Sequence changes in a minibinder against an Ancylostoma sugar phosphate phosphatase

The target is a sugar phosphate phosphatase from Ancylostoma, possibly a single domain of it.

Target sequence: MKSFAPELYRELTEASIIIFKGDLNYRKLVGDREWPYETPFKTALCGFLPAPVLAVRTLKAETVAGLPEDVAERMRNEPDRKWMITGDYGVAQLAF

Starting binder: GRPIISIDPDDSDLKIKTKPLSSSKILSKILKFRKGPTATIFFEIEKIPGTKDYTAKILKINN

A model of the two together, with the target as the first chain:
Amino acid sequence: MKSFAPELYRELTEASIIIFKGDLNYRKLVGDREWPYETPFKTALCGFLPAPVLAVRTLKAETVAGLPEDVAERMRNEPDRKWMITGDYGVAQLAF
Amino acid sequence: GRPIISIDPDDSDLKIKTKPLSSSKILSKILKFRKGPTATIFFEIEKIPGTKDYTAKILKINN
Repeated sequence: MKSFAPELYRELTEASIIIFKGDLNYRKLVGDREWPYETPFKTALCGFLPAPVLAVRTLKAETVAGLPEDVAERMRNEPDRKWMITGDYGVAQLAF
Repeated sequence: GRPIISIDPDDSDLKIKTKPLSSSKILSKILKFRKGPTATIFFEIEKIPGTKDYTAKILKINN
């Protein structure tokens, strides 16, 4: 769960949407921990939702949540987890 | 009205390694398909041949 100074958090509550871009921001957004890939995205936010959140990132690290079961299985079974190196895939994830 | 707040990567190396979709296009697309409190678009990033640009091919939408 991300921790923000009170003034910044208040500004976030006033947004129509908050857009997080990039791998590092995503990892911080989901609590800098490893989730099972199928964990619902909103669950991984650990209550951080001051306004609607959109996260957009490439898949270049193990930290990801909210993947459909078939996608999660595919990503786990990719030989040598090549998607982490190639950056061939990405996600855009919205929570209200 | 209410602002849209964007939290971009500070790391310029990420801009070199990735060419993500425009945020407004992604937002428009995901809002069009959203039916509940969450939605996920899983996509493949494809280099446009002969250019420095990339596109995203949607592979899965989960609501």

All structures here are computed models, and all binding outcomes are predictions rather than measurements.

1. With T38V, the binder is predicted to bind about equally well. In the binder's second strand, threonine rests against target K42 and A95, while the similarly sized valine keeps only K42. The hydroxyl seems dispensable. The starting design remains the parent, the best design so far, on which the next variant is built.

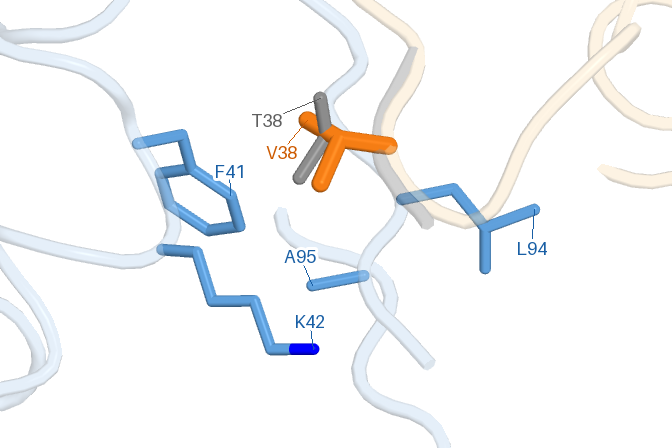
T38V beside target F41, K42, L94 and A95, with the old side chain gray, the new one orange and target residues blue. In every panel, a dashed line is a polar contact in that particular model; the description keeps to bonds found in a majority of the models.

2. In silico, the affinity of P37E+T38I declines relative to the parent. Binder position 37 loses its backbone hydrogen bond with target F96, I38 only grazes target L94, and the binder's helix loses packing at I26 and L27. Proline may help shape this loop, but neither change is tested alone.

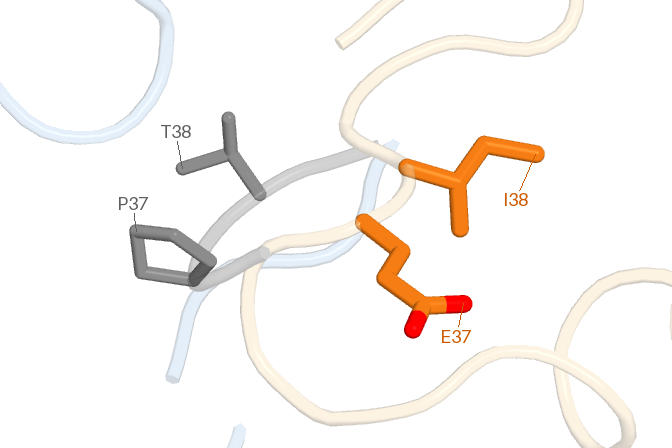
P37E+T38I, with the old binder laid onto the new pose and no target residue near enough to draw.

3. The R34F+K60T variant probably binds worse, according to the prediction. Binder loop residue 34 trades target F96 for L54 and L94. In the third strand, the short threonine loses lysine's salt bridge to target D70 and most of its packing on P68 and V71, which plausibly contributes.

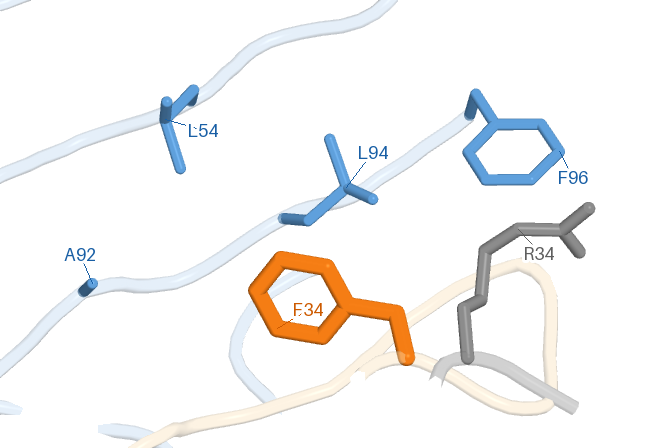
R34F with target L54, A92, L94 and F96.

4. Once S6T is made, the modelled interaction is about as strong as the parent's. The extra methyl group in the binder's first strand turns a glancing touch on target I19 and K21 into packing, while binder L31 loses target F96. The change is not kept.

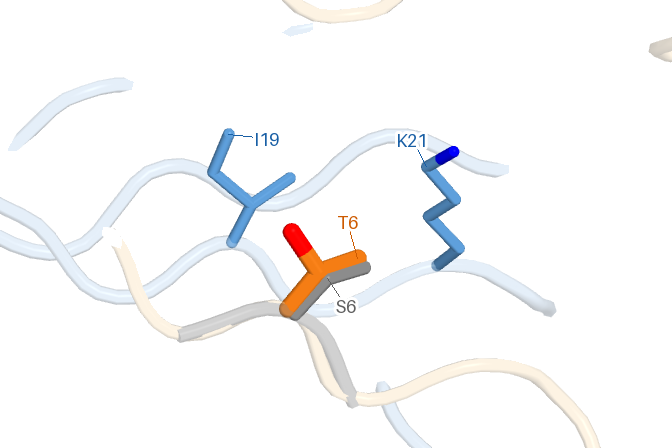
S6T next to target I19 and K21.

5. Here is the call for I41V+E44D: predicted binding is sharply down. In the parent's second strand, I41 pairs its backbone with target A92 and E44 lies against target Y89. Both side chains get shorter, but the variant cannot be placed reliably on the target, so contacts cannot explain the drop.

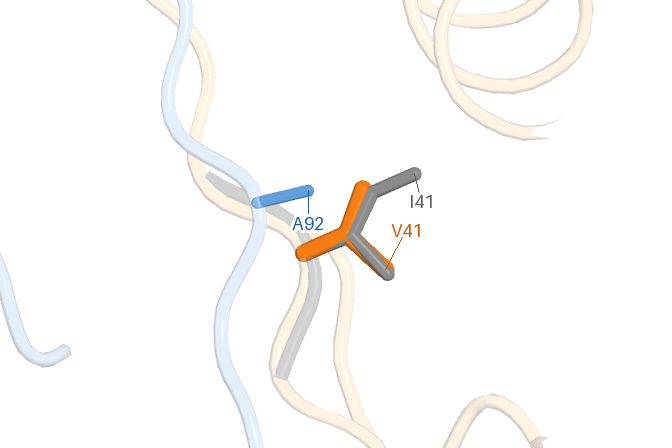
I41V beside target A92.

6. If R2D is made, the binder is expected to bind worse. The arginine in its N-terminal loop lies against target A15 and S16. Aspartate makes no lasting contact, and binder P3 loses some of its hold on the same residues. A short acidic side chain may suit this spot poorly, with target E14 nearby.

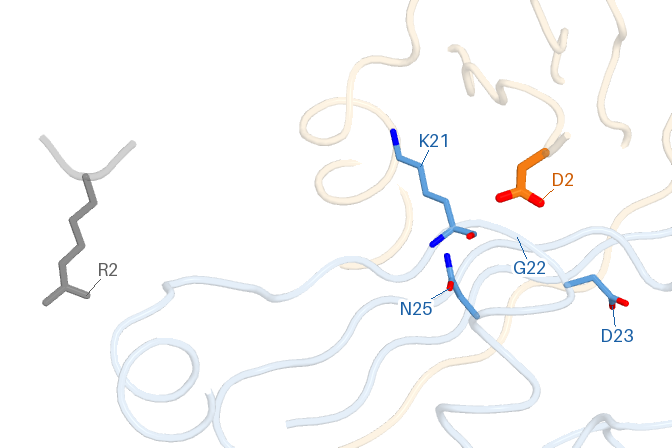
R2D, with the old binder laid onto the new pose and target K21, G22, D23 and N25 drawn.

7. The computed affinity of F43L+I45F improves over the parent. Both second-strand positions keep their backbone hydrogen bonds, to target G90 and D88 respectively. L43 gives up packing on target V91, while F45 adds G90 to its contacts with target T58, D88 and Y89. A ring may fit well over glycine, which has no side chain, though either change could be responsible. This becomes the parent.

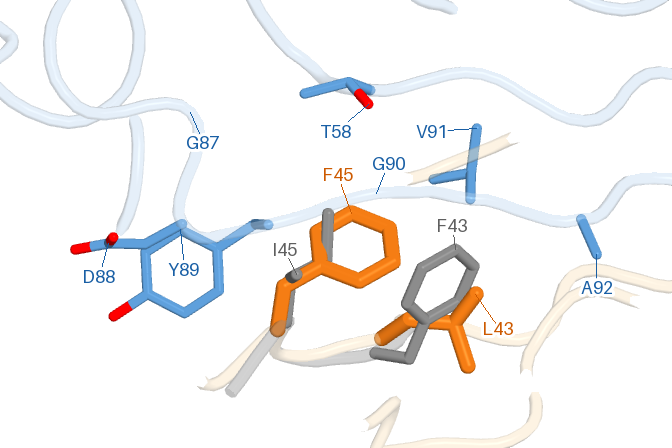
F43L+I45F with target T58 and the stretch from G87 to A92.

8. The P20L+R34K variant is predicted to bind better. Binder K34 touches target L94 as well as F96. Position 20 makes no stable contact before or after, but binder K17, T18 and L21 now reach target T58, K21 and R57 respectively, although some other contacts go. Removing a proline may let the helix settle differently. Both changes are carried forward.

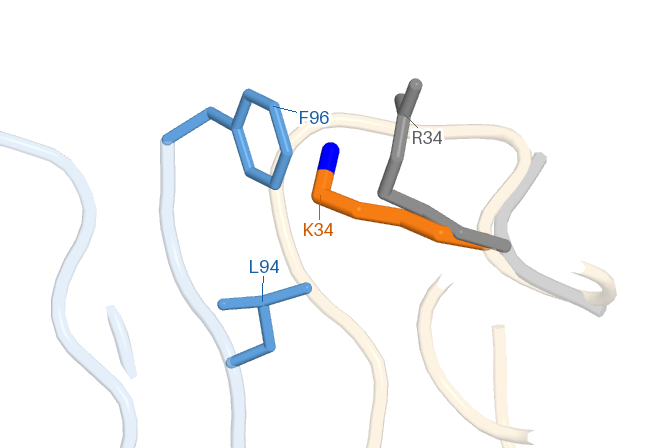
R34K with target L94 and F96.

9. Once D13N is made, predicted binding stays level. The binder's loop aspartate touches target G22 and hydrogen-bonds to the backbone of D23, close to that residue's negative charge. Asparagine loses the contacts and the repulsion alike, which may cancel out. The parent stays.

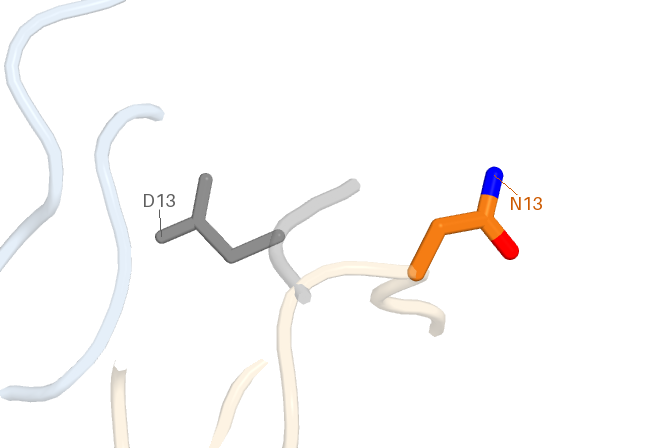
D13N, with the old binder laid onto the new pose and no target residue within drawing range.

10. For S6F+L31I, the prediction is that binding goes down. Binder position 6 exchanges a hydrogen bond to target K21 for packing on I19 and K21. In the helix, L31 sits against target L94 and F96, whereas the beta-branched isoleucine only brushes L94. Either loss could matter.

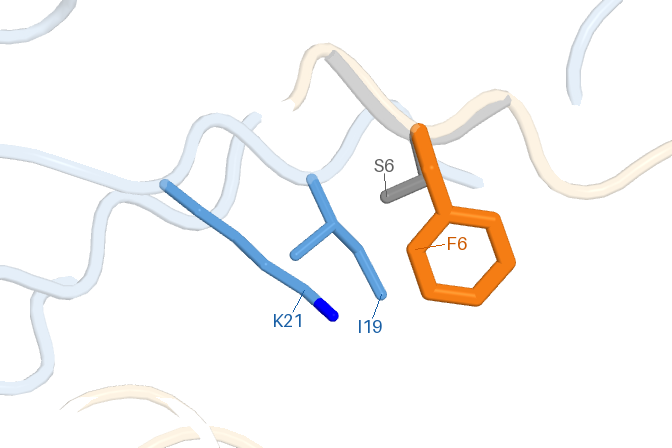
S6F against target I19 and K21.

11. With D8L+K17E, the binder is expected to bind far worse. L8 still touches target K21 but lacks the loop aspartate's salt bridge to it, and the backbone hydrogen bond to target N25 also goes. Helix residue 17 gives up its bond to the target G87 backbone and moves to G22, V56, R57 and T58. These new contacts apparently do not compensate.

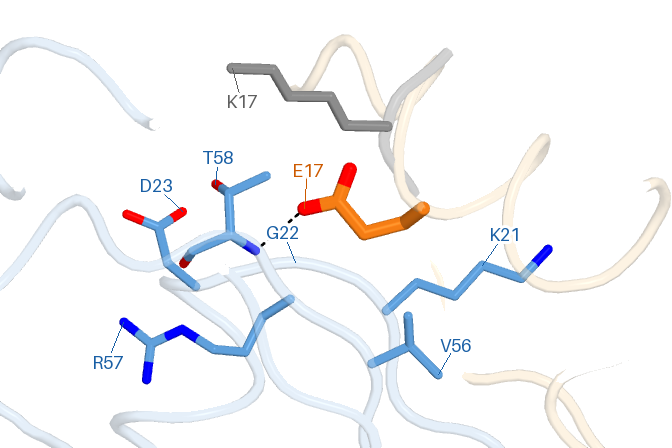
K17E, with the old binder laid onto the new pose, near target K21 to D23 and V56 to T58.

12. In silico, the affinity of D13H+K60M falls far below the parent's. No trustworthy pose emerges, so the new contacts are unknown. Methionine cannot make the binder lysine's salt bridge to target D70, echoing variant 3, but the loop histidine may also be to blame.

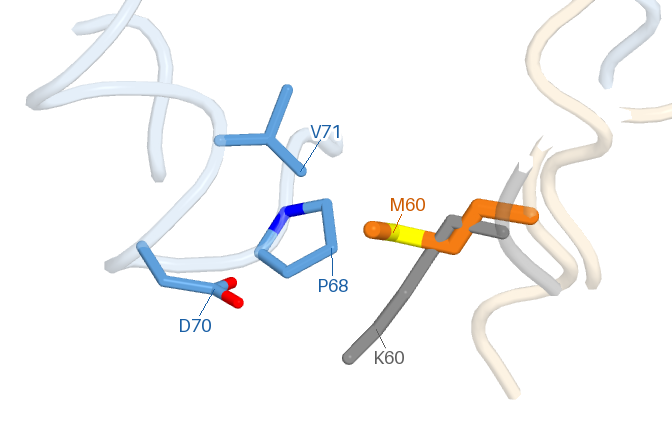
K60M with target P68, D70 and V71.

13. The K34N+N62Q variant probably binds about equally, going by the models. Binder N34 loses target L94 and hardly reaches F96, while Q62 in the third strand lies on target P68 as asparagine did. A long side chain at 34 seems inessential. Neither change is kept.

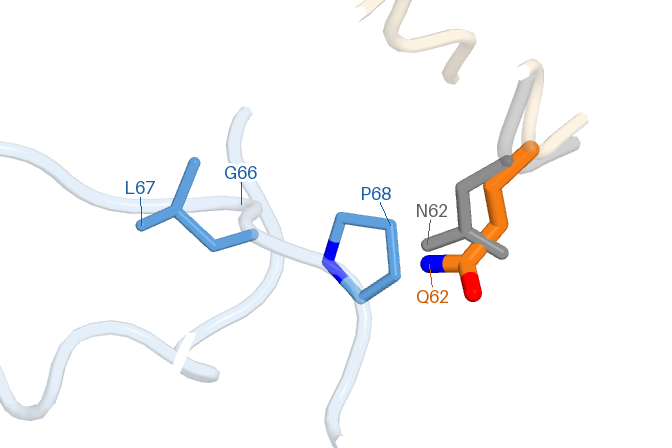
N62Q with target G66, L67 and P68.

14. Once K19I is made, the predicted interaction is greatly strengthened. The lysine in the binder's helix has no stable partner, but isoleucine nestles against target V56, R57 and A92, probably burying nonpolar surface. Neighbouring contacts shift too: binder L20 reaches target V56, and binder K15 takes over from K17 in bonding to the target G87 backbone. This is the new parent.

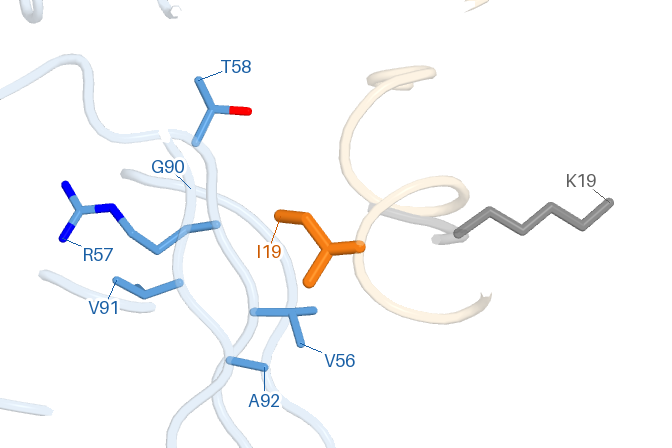
K19I, with the old binder laid onto the new pose, among target V56 to T58 and G90 to A92.

15. Here is the call for K15E: computed binding is down by a wide margin. Glutamate cannot donate the helix lysine's hydrogen bond to the target G87 backbone, and only skims target T58 and K60. Binder I19 and L20 also lose target A92 and V56 respectively, suggesting that the lysine helps seat the helix.

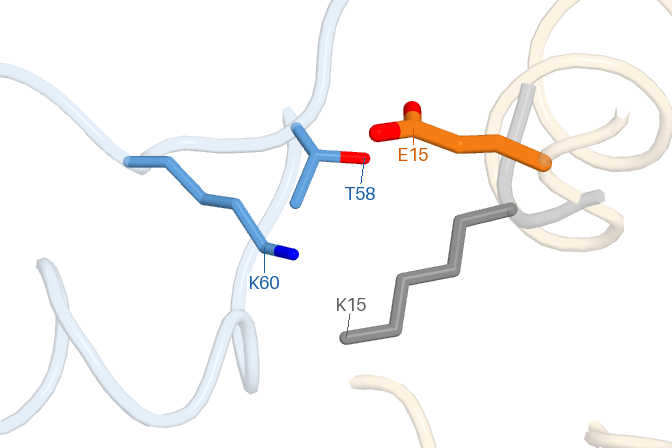
K15E, with the old binder laid onto the new pose, near target T58 and K60.

16. If R2K is made, the binder is predicted to bind about as well. In this parent, R2 only grazes target E14, A15 and S16. Lysine keeps the positive charge and sits more firmly on the latter two, with no clear benefit, so the parent stays.

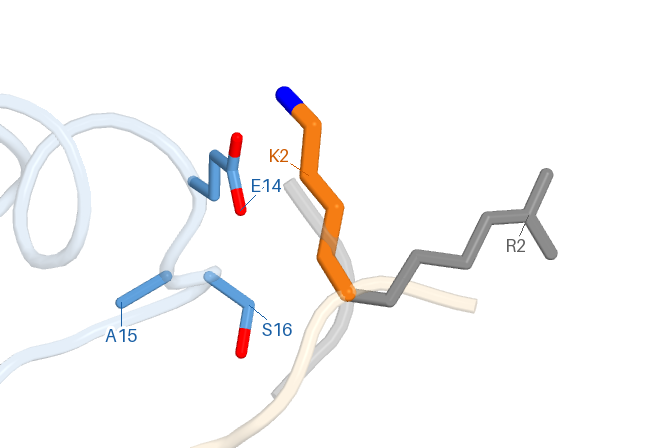
R2K with target E14, A15 and S16.

17. The modelled affinity of I4F+F45L is on par with the parent. Binder I4 packs against target I17 and I19, whereas F4 pairs with their backbones and reaches L8, E11, L12 and I18, suggesting that the first strand slips in register. Binder L45 keeps target D88 but loses Y89 and G90. Gains and losses may balance, and the pair is not kept.

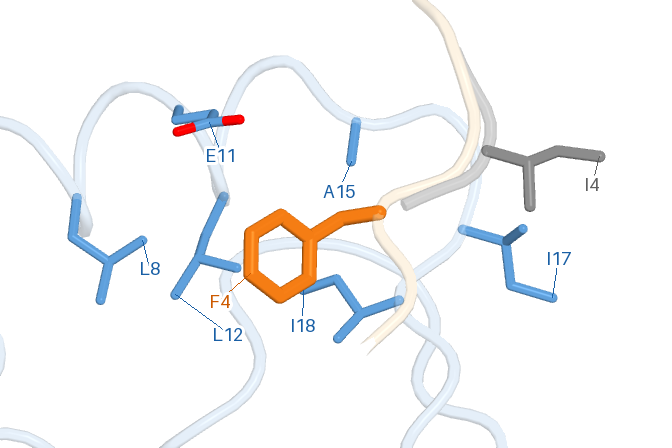
I4F, with the old binder laid onto the new pose, among target L8, E11, L12, A15, I17 and I18.

The best design overall is variant 14, which carries K19I+P20L+R34K+F43L+I45F and is predicted to bind far better than the start, with a confidently modelled interface.

Final binder: GRPIISIDPDDSDLKIKTILLSSSKILSKILKFKKGPTATIFLEFEKIPGTKDYTAKILKINN

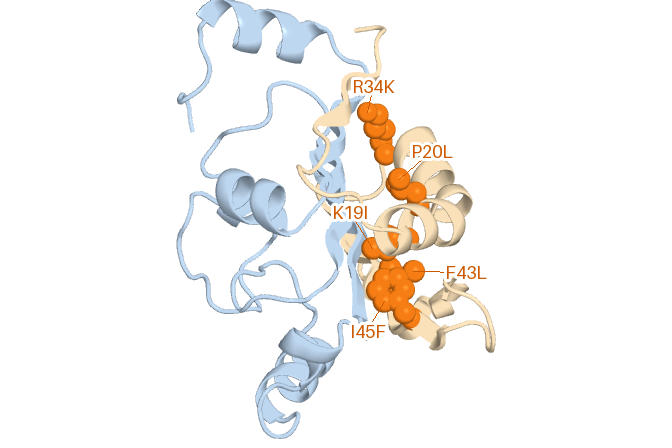
The final complex, with the target pale blue, the binder pale orange and side chains that differ from the start as orange spheres.

The predictions favor a binder that pairs backbones with two stretches of this target: binder P3, I5 and I7 along target S16 to K21, and binder positions 37 to 45 along target F96 back to D88. Hydrophobic side chains accompany that pairing, with binder F42 on target L59, V71, M75 and Y89, and binder L43 and F45 favored as a pair.

The clearest side-chain preferences are in the binder's helix: a nonpolar residue at 19 facing target V56, R57 and A92, and a hydrogen-bond donor such as lysine at 15 for target G87. Leucine in place of proline at 20 is favored together with K34. The salt bridges from binder D8 to target K21 and binder K60 to target D70 look worth keeping, as do binder L31, P37, I41 and E44, although that evidence comes only from paired changes.

Conservative changes at binder positions 2, 6, 38 and 62 make little predicted difference. The clearest thing to avoid is an acidic residue at 2 or, especially, at 15.